Single and paired changes to a nanobody against 2-aminomuconate deaminase

The target was bacterial 2-aminomuconate deaminase.

Target sequence: MSRRLISSGSPFEKVAGYSRAVVDGDFCFVAGTTGYDPVTKVLPEDVAEQTRNCFKVIASALKDGGFEMADLVRATYYVTDANDFDAVFKVCGETLGDIRPAATILAVSALYKPEMKVEIEVTARRRTA

Starting nanobody, numbered sequentially along the chain: QVQLVESGGGLVQAGGSLRLSCAASGITLSSYTIGWYRQAPGKERELVAGIFDRGGSTYYADSVKGRFTISRDNAKNTVYLQMNSLKPEDTAVYYCAAYRNIDSATGYWGQGTQVTVSS

Here is the predicted structure of the unmutated complex.
């Protein structure tokens, strides 16, 4: 099986050596995703809205790789303020409640920009045919 | 309301130079990673130069290394591409694009400026 790279077209990909997602066999590895609205390109102040936007972008990257949100098996949530955990968890329950990937949440000192409150990385595994 | 406007294109003899400008309104370019892309007829668009939003690090495609220089002037909210030692193979429409962060799925794009290099 060959490895397939999913690109967003960002100049960062070549410069920083990364892909939007990588499909390798039965797995899809989606790069860390922050909460910019994919249509308006605005980063909302509210962490719950940032989290919803993360899932919108993740869902699109999975679809481009031939996967669905229901294929998620692993999720990691990087949050810059531990007081935001409950707001992030509420969105996760609404979005992933029937999927329930293995998950980790942790507080980190910073993300790439100071206004970013949450970043999400996920892994999907193709369900057996 | 976000607008990127490229300028400075034109017709130039091989071996000559051009300086492209990408002026922005509605965003502050210093907070964006900027890529210069080019597209020749019938070919895919390619990234030729980039400048990071942090630290000012740059990237150049092998085909333009040593000939092209990307820079930014934050006071003018403008990014430049200095193109020296131009070759007919550099003939293309040149676009600037601004990406907010490393994982952004889409960026803002300009309309493009034509560069034509004659032998």

All structures and binding effects described here were computed, not measured.

The first design made two CDR3 changes, R100P and D103S. Arg100 had touched target Tyr36 and paired with Glu115, close to the like charge of Lys113, while Asp103 had engaged target Arg20, Thr33 and Thr34. Predicted affinity hardly moved, and the starting nanobody remained the current lead. Pro100 kept the Tyr36 contact and made a backbone hydrogen bond to target Lys113, and Ser103 turned to target Tyr18. Binder Asp53 lost its salt bridge, so gains and losses may have cancelled.

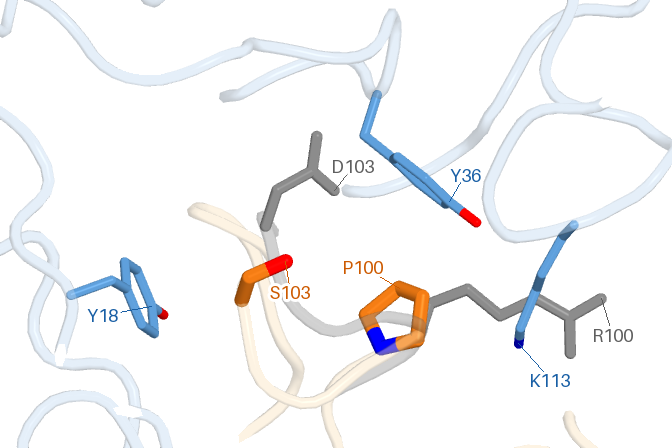
R100P and D103S, with the old binder laid onto the new pose, old side chains in gray, new ones in orange, and target Tyr18, Tyr36 and Lys113 in blue. Throughout, dashed lines are the polar contacts of just the one model drawn; only those that persist from model to model count as bonds in the text.

Next came F52L in CDR2 and N101S in CDR3. Phe52 had rested against target Phe12 and Val15, and Asn101 had hydrogen-bonded to target Thr34 while touching Tyr36 and Met116. The pair came out ahead in the prediction and became the current lead. Leu52 kept both partners, Ser101 kept only Tyr36, and binder Arg100 gained a backbone hydrogen bond to target Lys113. Smaller side chains may have let the loops settle, though neither change could be credited separately.

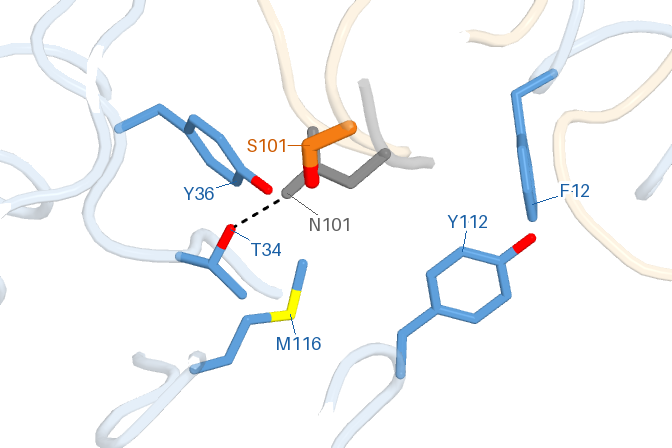
N101S with target Phe12, Thr34, Tyr36, Tyr112 and Met116.

G35D in CDR1 was combined with Y99F in CDR3. Gly35 had grazed target Pro11, and Tyr99 had lain along target Gly9, Ser10 and Pro11. The result was a large predicted loss. The binder could not be placed reliably, leaving no new contacts to read. A charge crowded against Pro11 was one plausible cause, but the missing tyrosine hydroxyl could not be excluded.

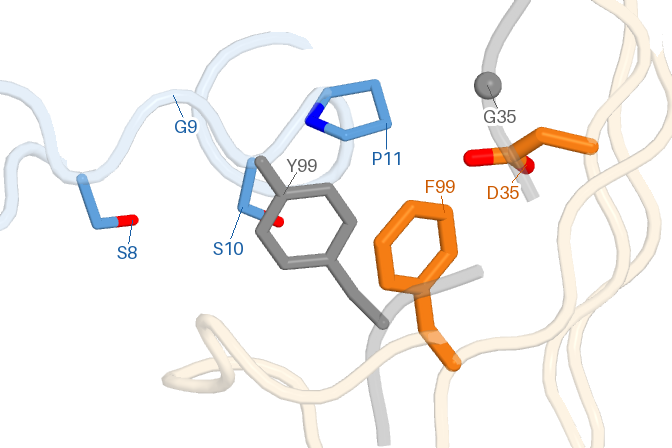
G35D and Y99F with target Ser8, Gly9, Ser10 and Pro11.

Y99K alone replaced the ring lying along target Gly9 to Pro11. Predicted affinity decreased. Lys99 reached only Ser10, and binder Ser104 lost its backbone hydrogen bond to target Ser8. A positive charge probably suited this uncharged stretch poorly.

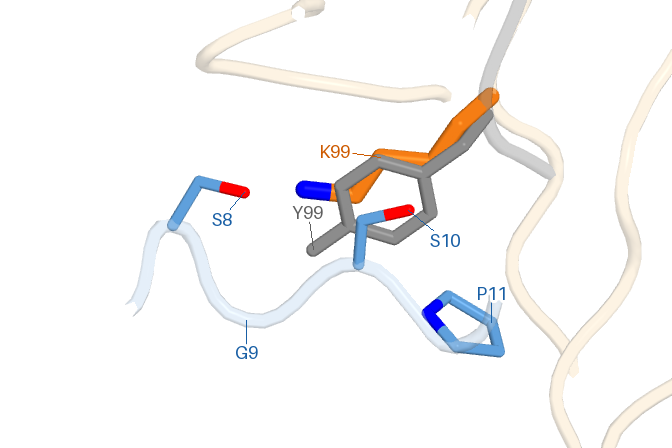
Y99K with target Ser8 through Pro11.

Another design joined Y99V, at the same site, with D53E in CDR2. Asp53 had hydrogen-bonded to target Tyr112 and formed a salt bridge with Lys113. This design underperformed the current lead in silico. Glu53 kept the salt bridge but not the hydrogen bond, and Val99 touched only target Pro11. Either the longer acid or the short, branched valine could have been responsible.

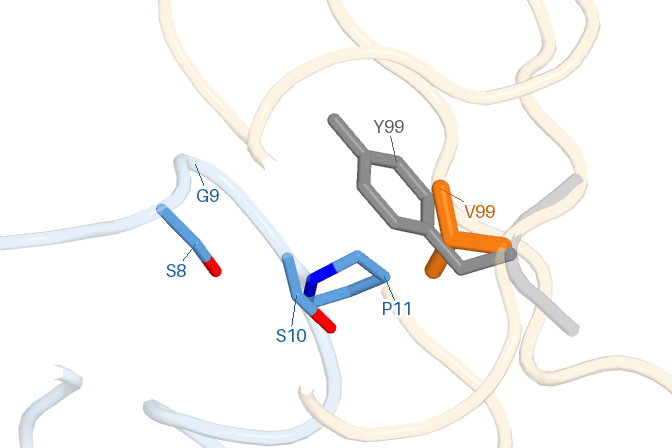
Y99V with target Ser8 through Pro11.

S57R changed a CDR2 serine that had only brushed target Val15. The prediction was essentially unchanged, and the change was not kept. Arg57 was just as peripheral, suggesting that its extra length and charge found no partner.

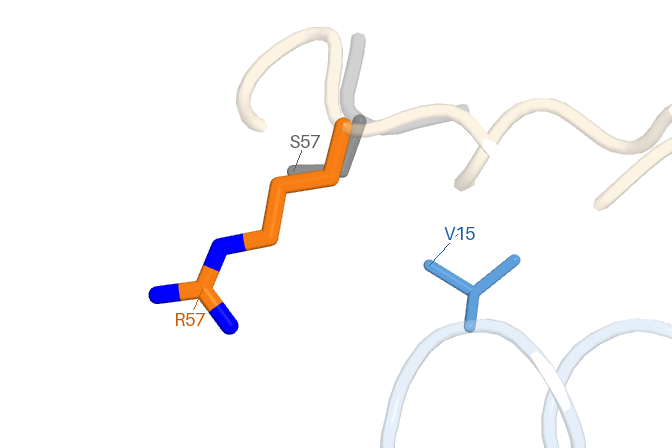
S57R with target Val15.

G35S and I102V followed. Gly35 had sat at the edge of target Pro11, while Ile102 in CDR3 had touched target Phe12 and Tyr112, with a backbone hydrogen bond to Tyr18. The design was inferior to the current lead by the score. Val102 kept those partners and Ser35 met Pro11, but binder Thr33 lost Pro11 and binder Ser104 lost its bond to target Ser8. Crowding at position 35 or poorer filling at 102 might have explained it.

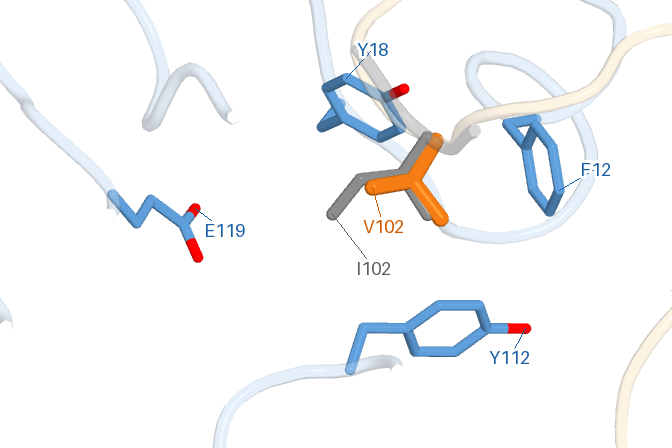
I102V with target Phe12, Tyr18, Tyr112 and Glu119.

D53Q put a neutral amide in place of the acid that had engaged target Tyr112 and Lys113. It came out behind in the prediction. No dependable model of the complex emerged, so blaming the lost charge pairing was an inference from chemistry alone.

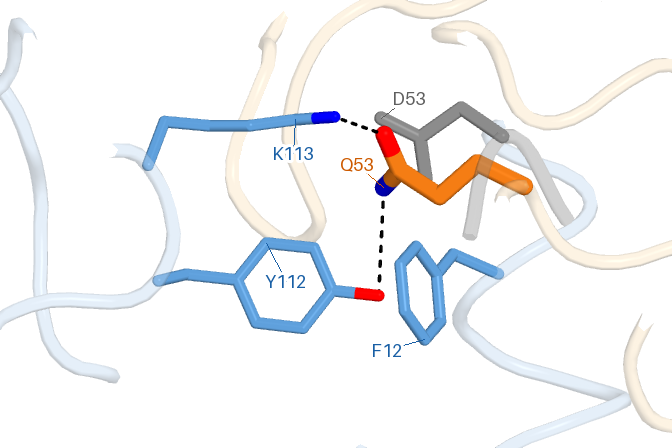
D53Q with target Phe12, Tyr112 and Lys113.

Y59D altered a CDR2 tyrosine that had leaned on target Lys14 and Val15. It scored level with the current lead and was set aside. Asp59 kept both contacts and added a salt bridge to Lys14, which perhaps only made up for the lost ring surface.

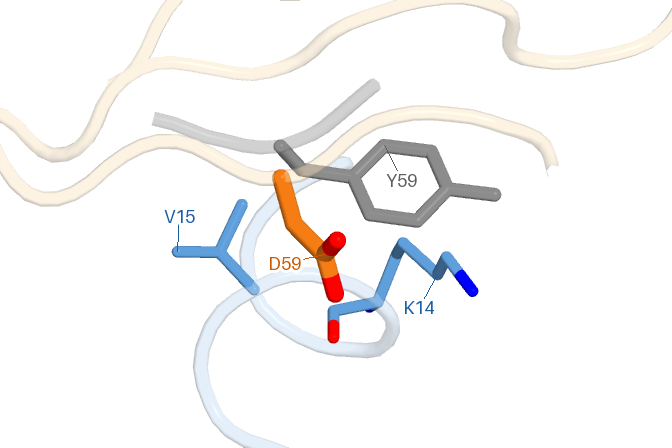
Y59D with target Lys14 and Val15.

The reversion L52F was paired with A105P in CDR3. Leu52 had contacted target Phe12 and Val15, and Ala105 had just reached target Ser8. Predicted affinity decreased sharply, and the binding arrangement was uncertain. Since the starting nanobody had accommodated Phe52, suspicion fell partly on proline restricting the loop, although its effect was not isolated.

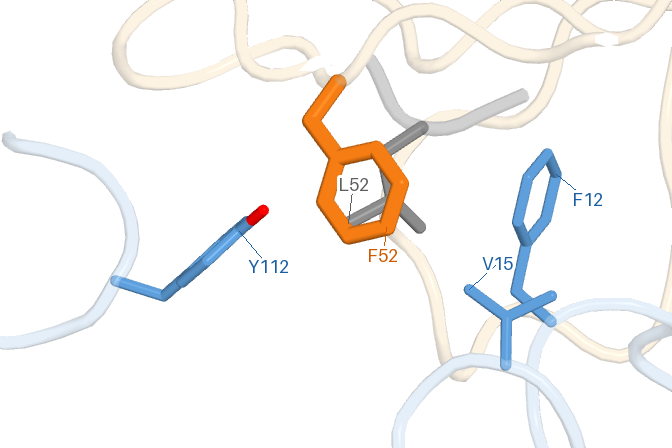
L52F with target Phe12, Val15 and Tyr112.

L52I and Y99N changed the leucine against target Phe12 and Val15 and the tyrosine along Gly9 to Pro11. There was no clear predicted gain or loss, and the current lead stood. Ile52 held the same partners, whereas Asn99 made only faint contact with target Ser10. The contacts did not explain why giving up the ring cost so little.

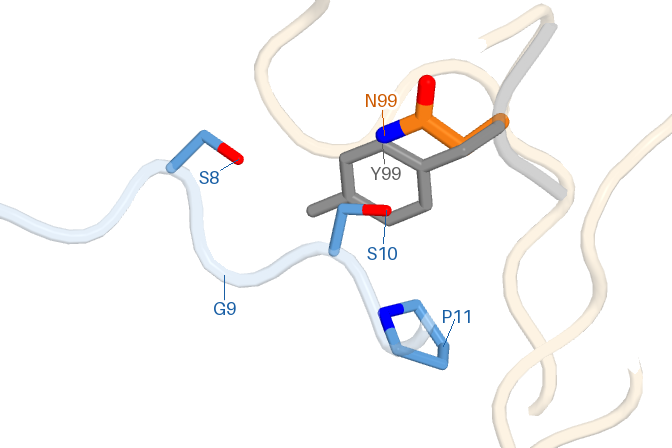
Y99N with target Ser8 through Pro11.

Y99M offered the same target stretch a flexible, neutral side chain in place of tyrosine. It roughly matched the current lead in silico and was not adopted. Like lysine earlier, Met99 touched only target Ser10, and the bond from binder Ser104 to target Ser8 disappeared. That parallel suggested that lysine's penalty had come more from its charge than from lost contacts.

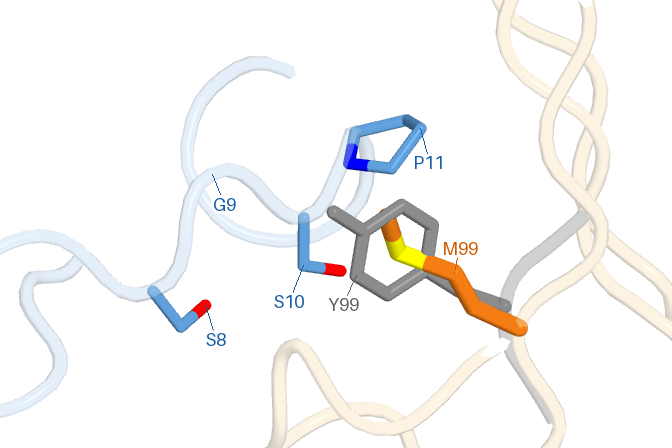
Y99M with target Ser8 through Pro11.

Y99L was then combined with D103W. Tyr99 had covered target Gly9 to Pro11, and Asp103 had sat against target Thr33 and Thr34, hydrogen-bonding to Thr34 and Arg20. The design fell far behind in the prediction, with no trustworthy placement of the binder. Because methionine had been tolerated at 99, the bulk of Trp103 seemed the likelier cause.

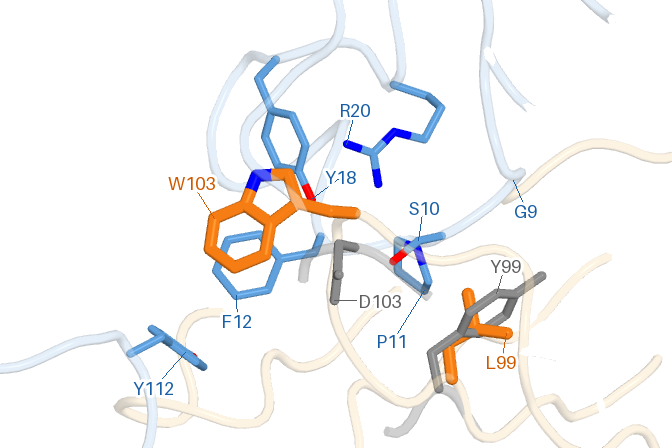
Y99L and D103W laid onto the earlier design's pose, with target Gly9 through Phe12, Tyr18, Arg20 and Tyr112.

T106Y replaced a CDR3 threonine that had hydrogen-bonded to the backbone of target Pro38. Predicted affinity held steady, so threonine stayed. Tyr106 lay against target Pro38 and Lys41, but that added surface was apparently offset by hydrogen bonds lost here and at binder Arg100 and Ser104.

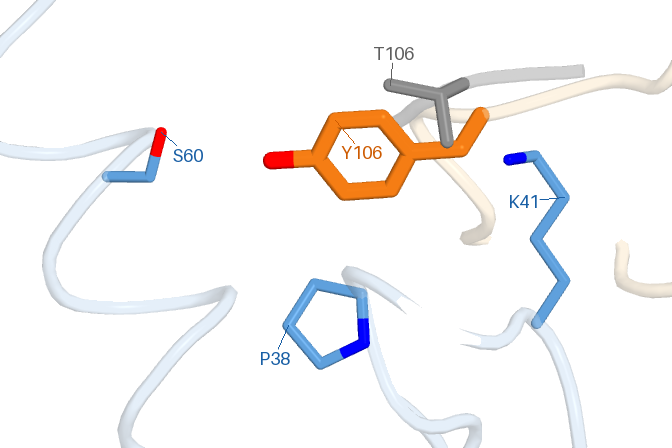
T106Y with target Pro38, Lys41 and Ser60.

R100P returned, this time with D103G. Arg100 had touched target Tyr36 and made a backbone hydrogen bond to Lys113 despite their like charges, while Asp103 had held target Arg20, Thr33 and Thr34. The pair gave a predicted gain and joined F52L and N101S in the current lead. Pro100 preserved both contacts without the positive charge, and Gly103 kept the backbone bond to Arg20. The backbone of binder Ile102 switched from target Tyr18 to Thr34, and binder Thr106 and Tyr108 added contacts with target Pro38 and Thr40, respectively. Relieved repulsion and glycine's flexibility may have reseated the loop. R100P had brought no predicted gain alongside D103S in the starting nanobody, so context probably mattered.

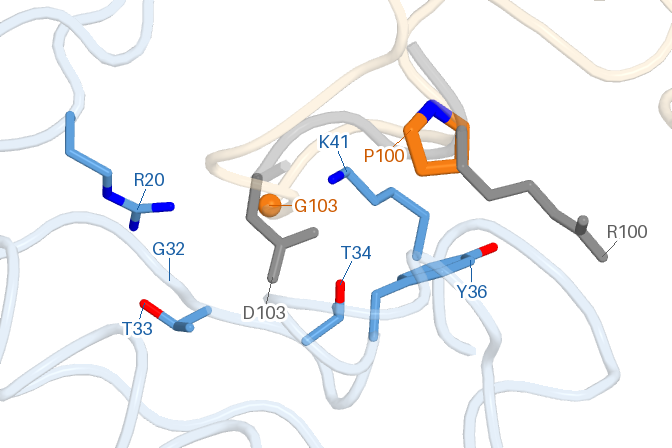
R100P and D103G with target Arg20, Gly32, Thr33, Thr34, Tyr36 and Lys41.

D53N and Y59T were made together in CDR2. Asp53 had engaged target Tyr112 and Lys113, and Tyr59 had covered target Lys14 and Val15. By the score, this design was far inferior to the current lead. Asn53 retained Tyr112 but lost the salt bridge, Thr59 traded Lys14 for target Phe12, and the backbone of binder Ile102 returned to target Tyr18. As with D53Q, the missing negative charge may have mattered, though Y59T could have contributed.

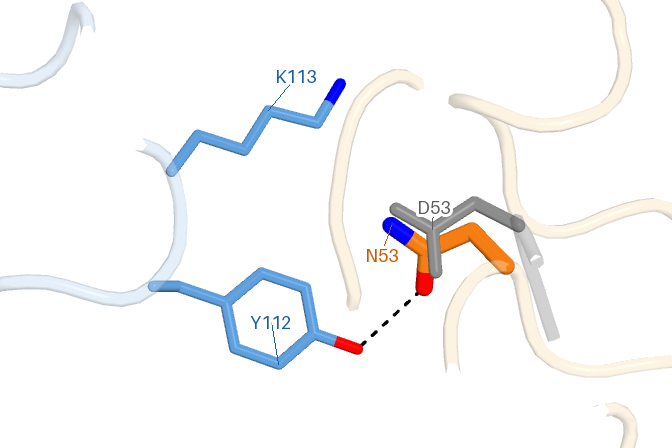
D53N with target Tyr112 and Lys113.

I102W enlarged the CDR3 residue nestled among target Phe12, Tyr18 and Tyr112. Predicted affinity increased greatly, making this the current lead. Trp102 kept all three aromatic neighbours and the backbone bond to target Thr34, and it added a hydrogen bond to target Glu119. The indole probably filled the site more completely while offering its NH to the acid. This apparently outweighed binder Asp53 losing Tyr112 and binder Pro100 losing its bond to target Lys113.

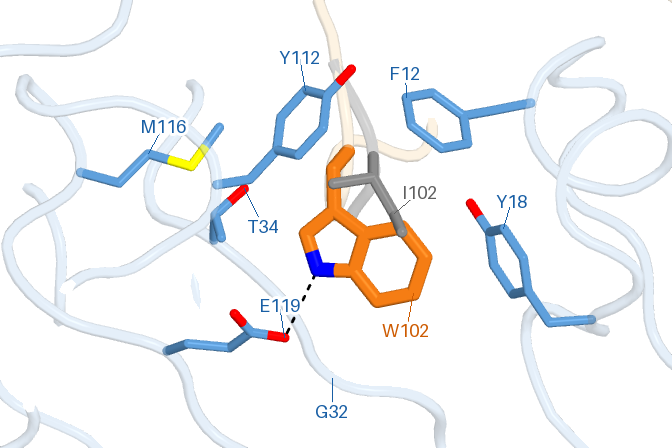
I102W with target Phe12, Tyr18, Gly32, Thr34, Tyr112, Met116 and Glu119.

Y108E changed a CDR3 tyrosine that had touched target Lys41 and hydrogen-bonded to the backbone of Thr40. The prediction put it about even with the current lead, and it was not retained. Glu108 formed a salt bridge with Lys41, and binder Tyr32 bonded to that lysine's backbone, seemingly a fair exchange for the old contacts.

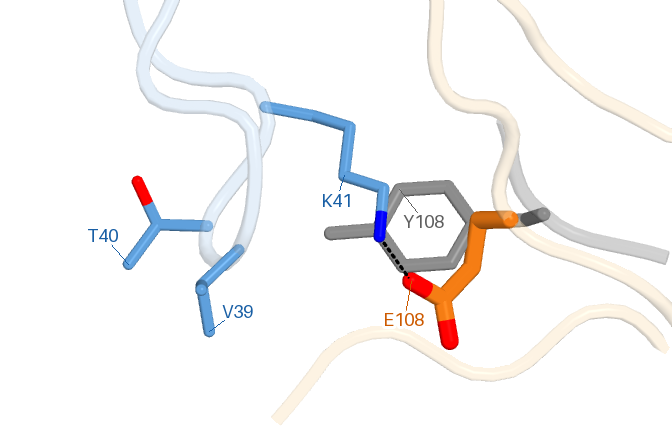
Y108E with target Val39, Thr40 and Lys41.

The best design overall carried F52L, R100P, N101S, I102W and D103G. It far outperformed the starting nanobody in silico, and its interface was modelled with confidence.

Final sequence: QVQLVESGGGLVQAGGSLRLSCAASGITLSSYTIGWYRQAPGKERELVAGILDRGGSTYYADSVKGRFTISRDNAKNTVYLQMNSLKPEDTAVYYCAAYPSWGSATGYWGQGTQVTVSS

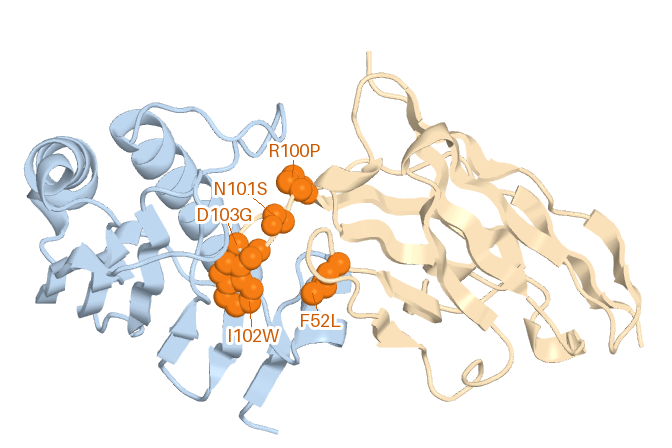
The whole final complex, with the target in pale blue, the binder in pale orange and the side chains that differ from the start as orange spheres.

Above all, the predictions favored tryptophan at binder position 102, where a large ring with a hydrogen-bond donor met target Phe12, Tyr18, Tyr112 and Glu119. Around it they favored compact, uncharged residues, all introduced in paired changes: Pro100 and Ser101 against target Tyr36, and Gly103 bonding through its backbone to target Arg20 and Thr34. In CDR2 they favored an aliphatic residue at 52 against target Phe12 and Val15, and aspartate at 53 opposite target Lys113. Binder Thr33, Tyr37, Leu47 and Tyr99 surrounded target Pro11, with position 99 also tolerating methionine or, alongside L52I, asparagine.

The predictions argued against lysine at binder position 99 and against replacing Asp53. With less certainty, because the changes came in pairs, they also disfavored a side chain at 35, valine at 102, tryptophan at 103 and proline at 105. New salt bridges from binder positions 59 and 108 brought no predicted advantage over the tyrosines already there.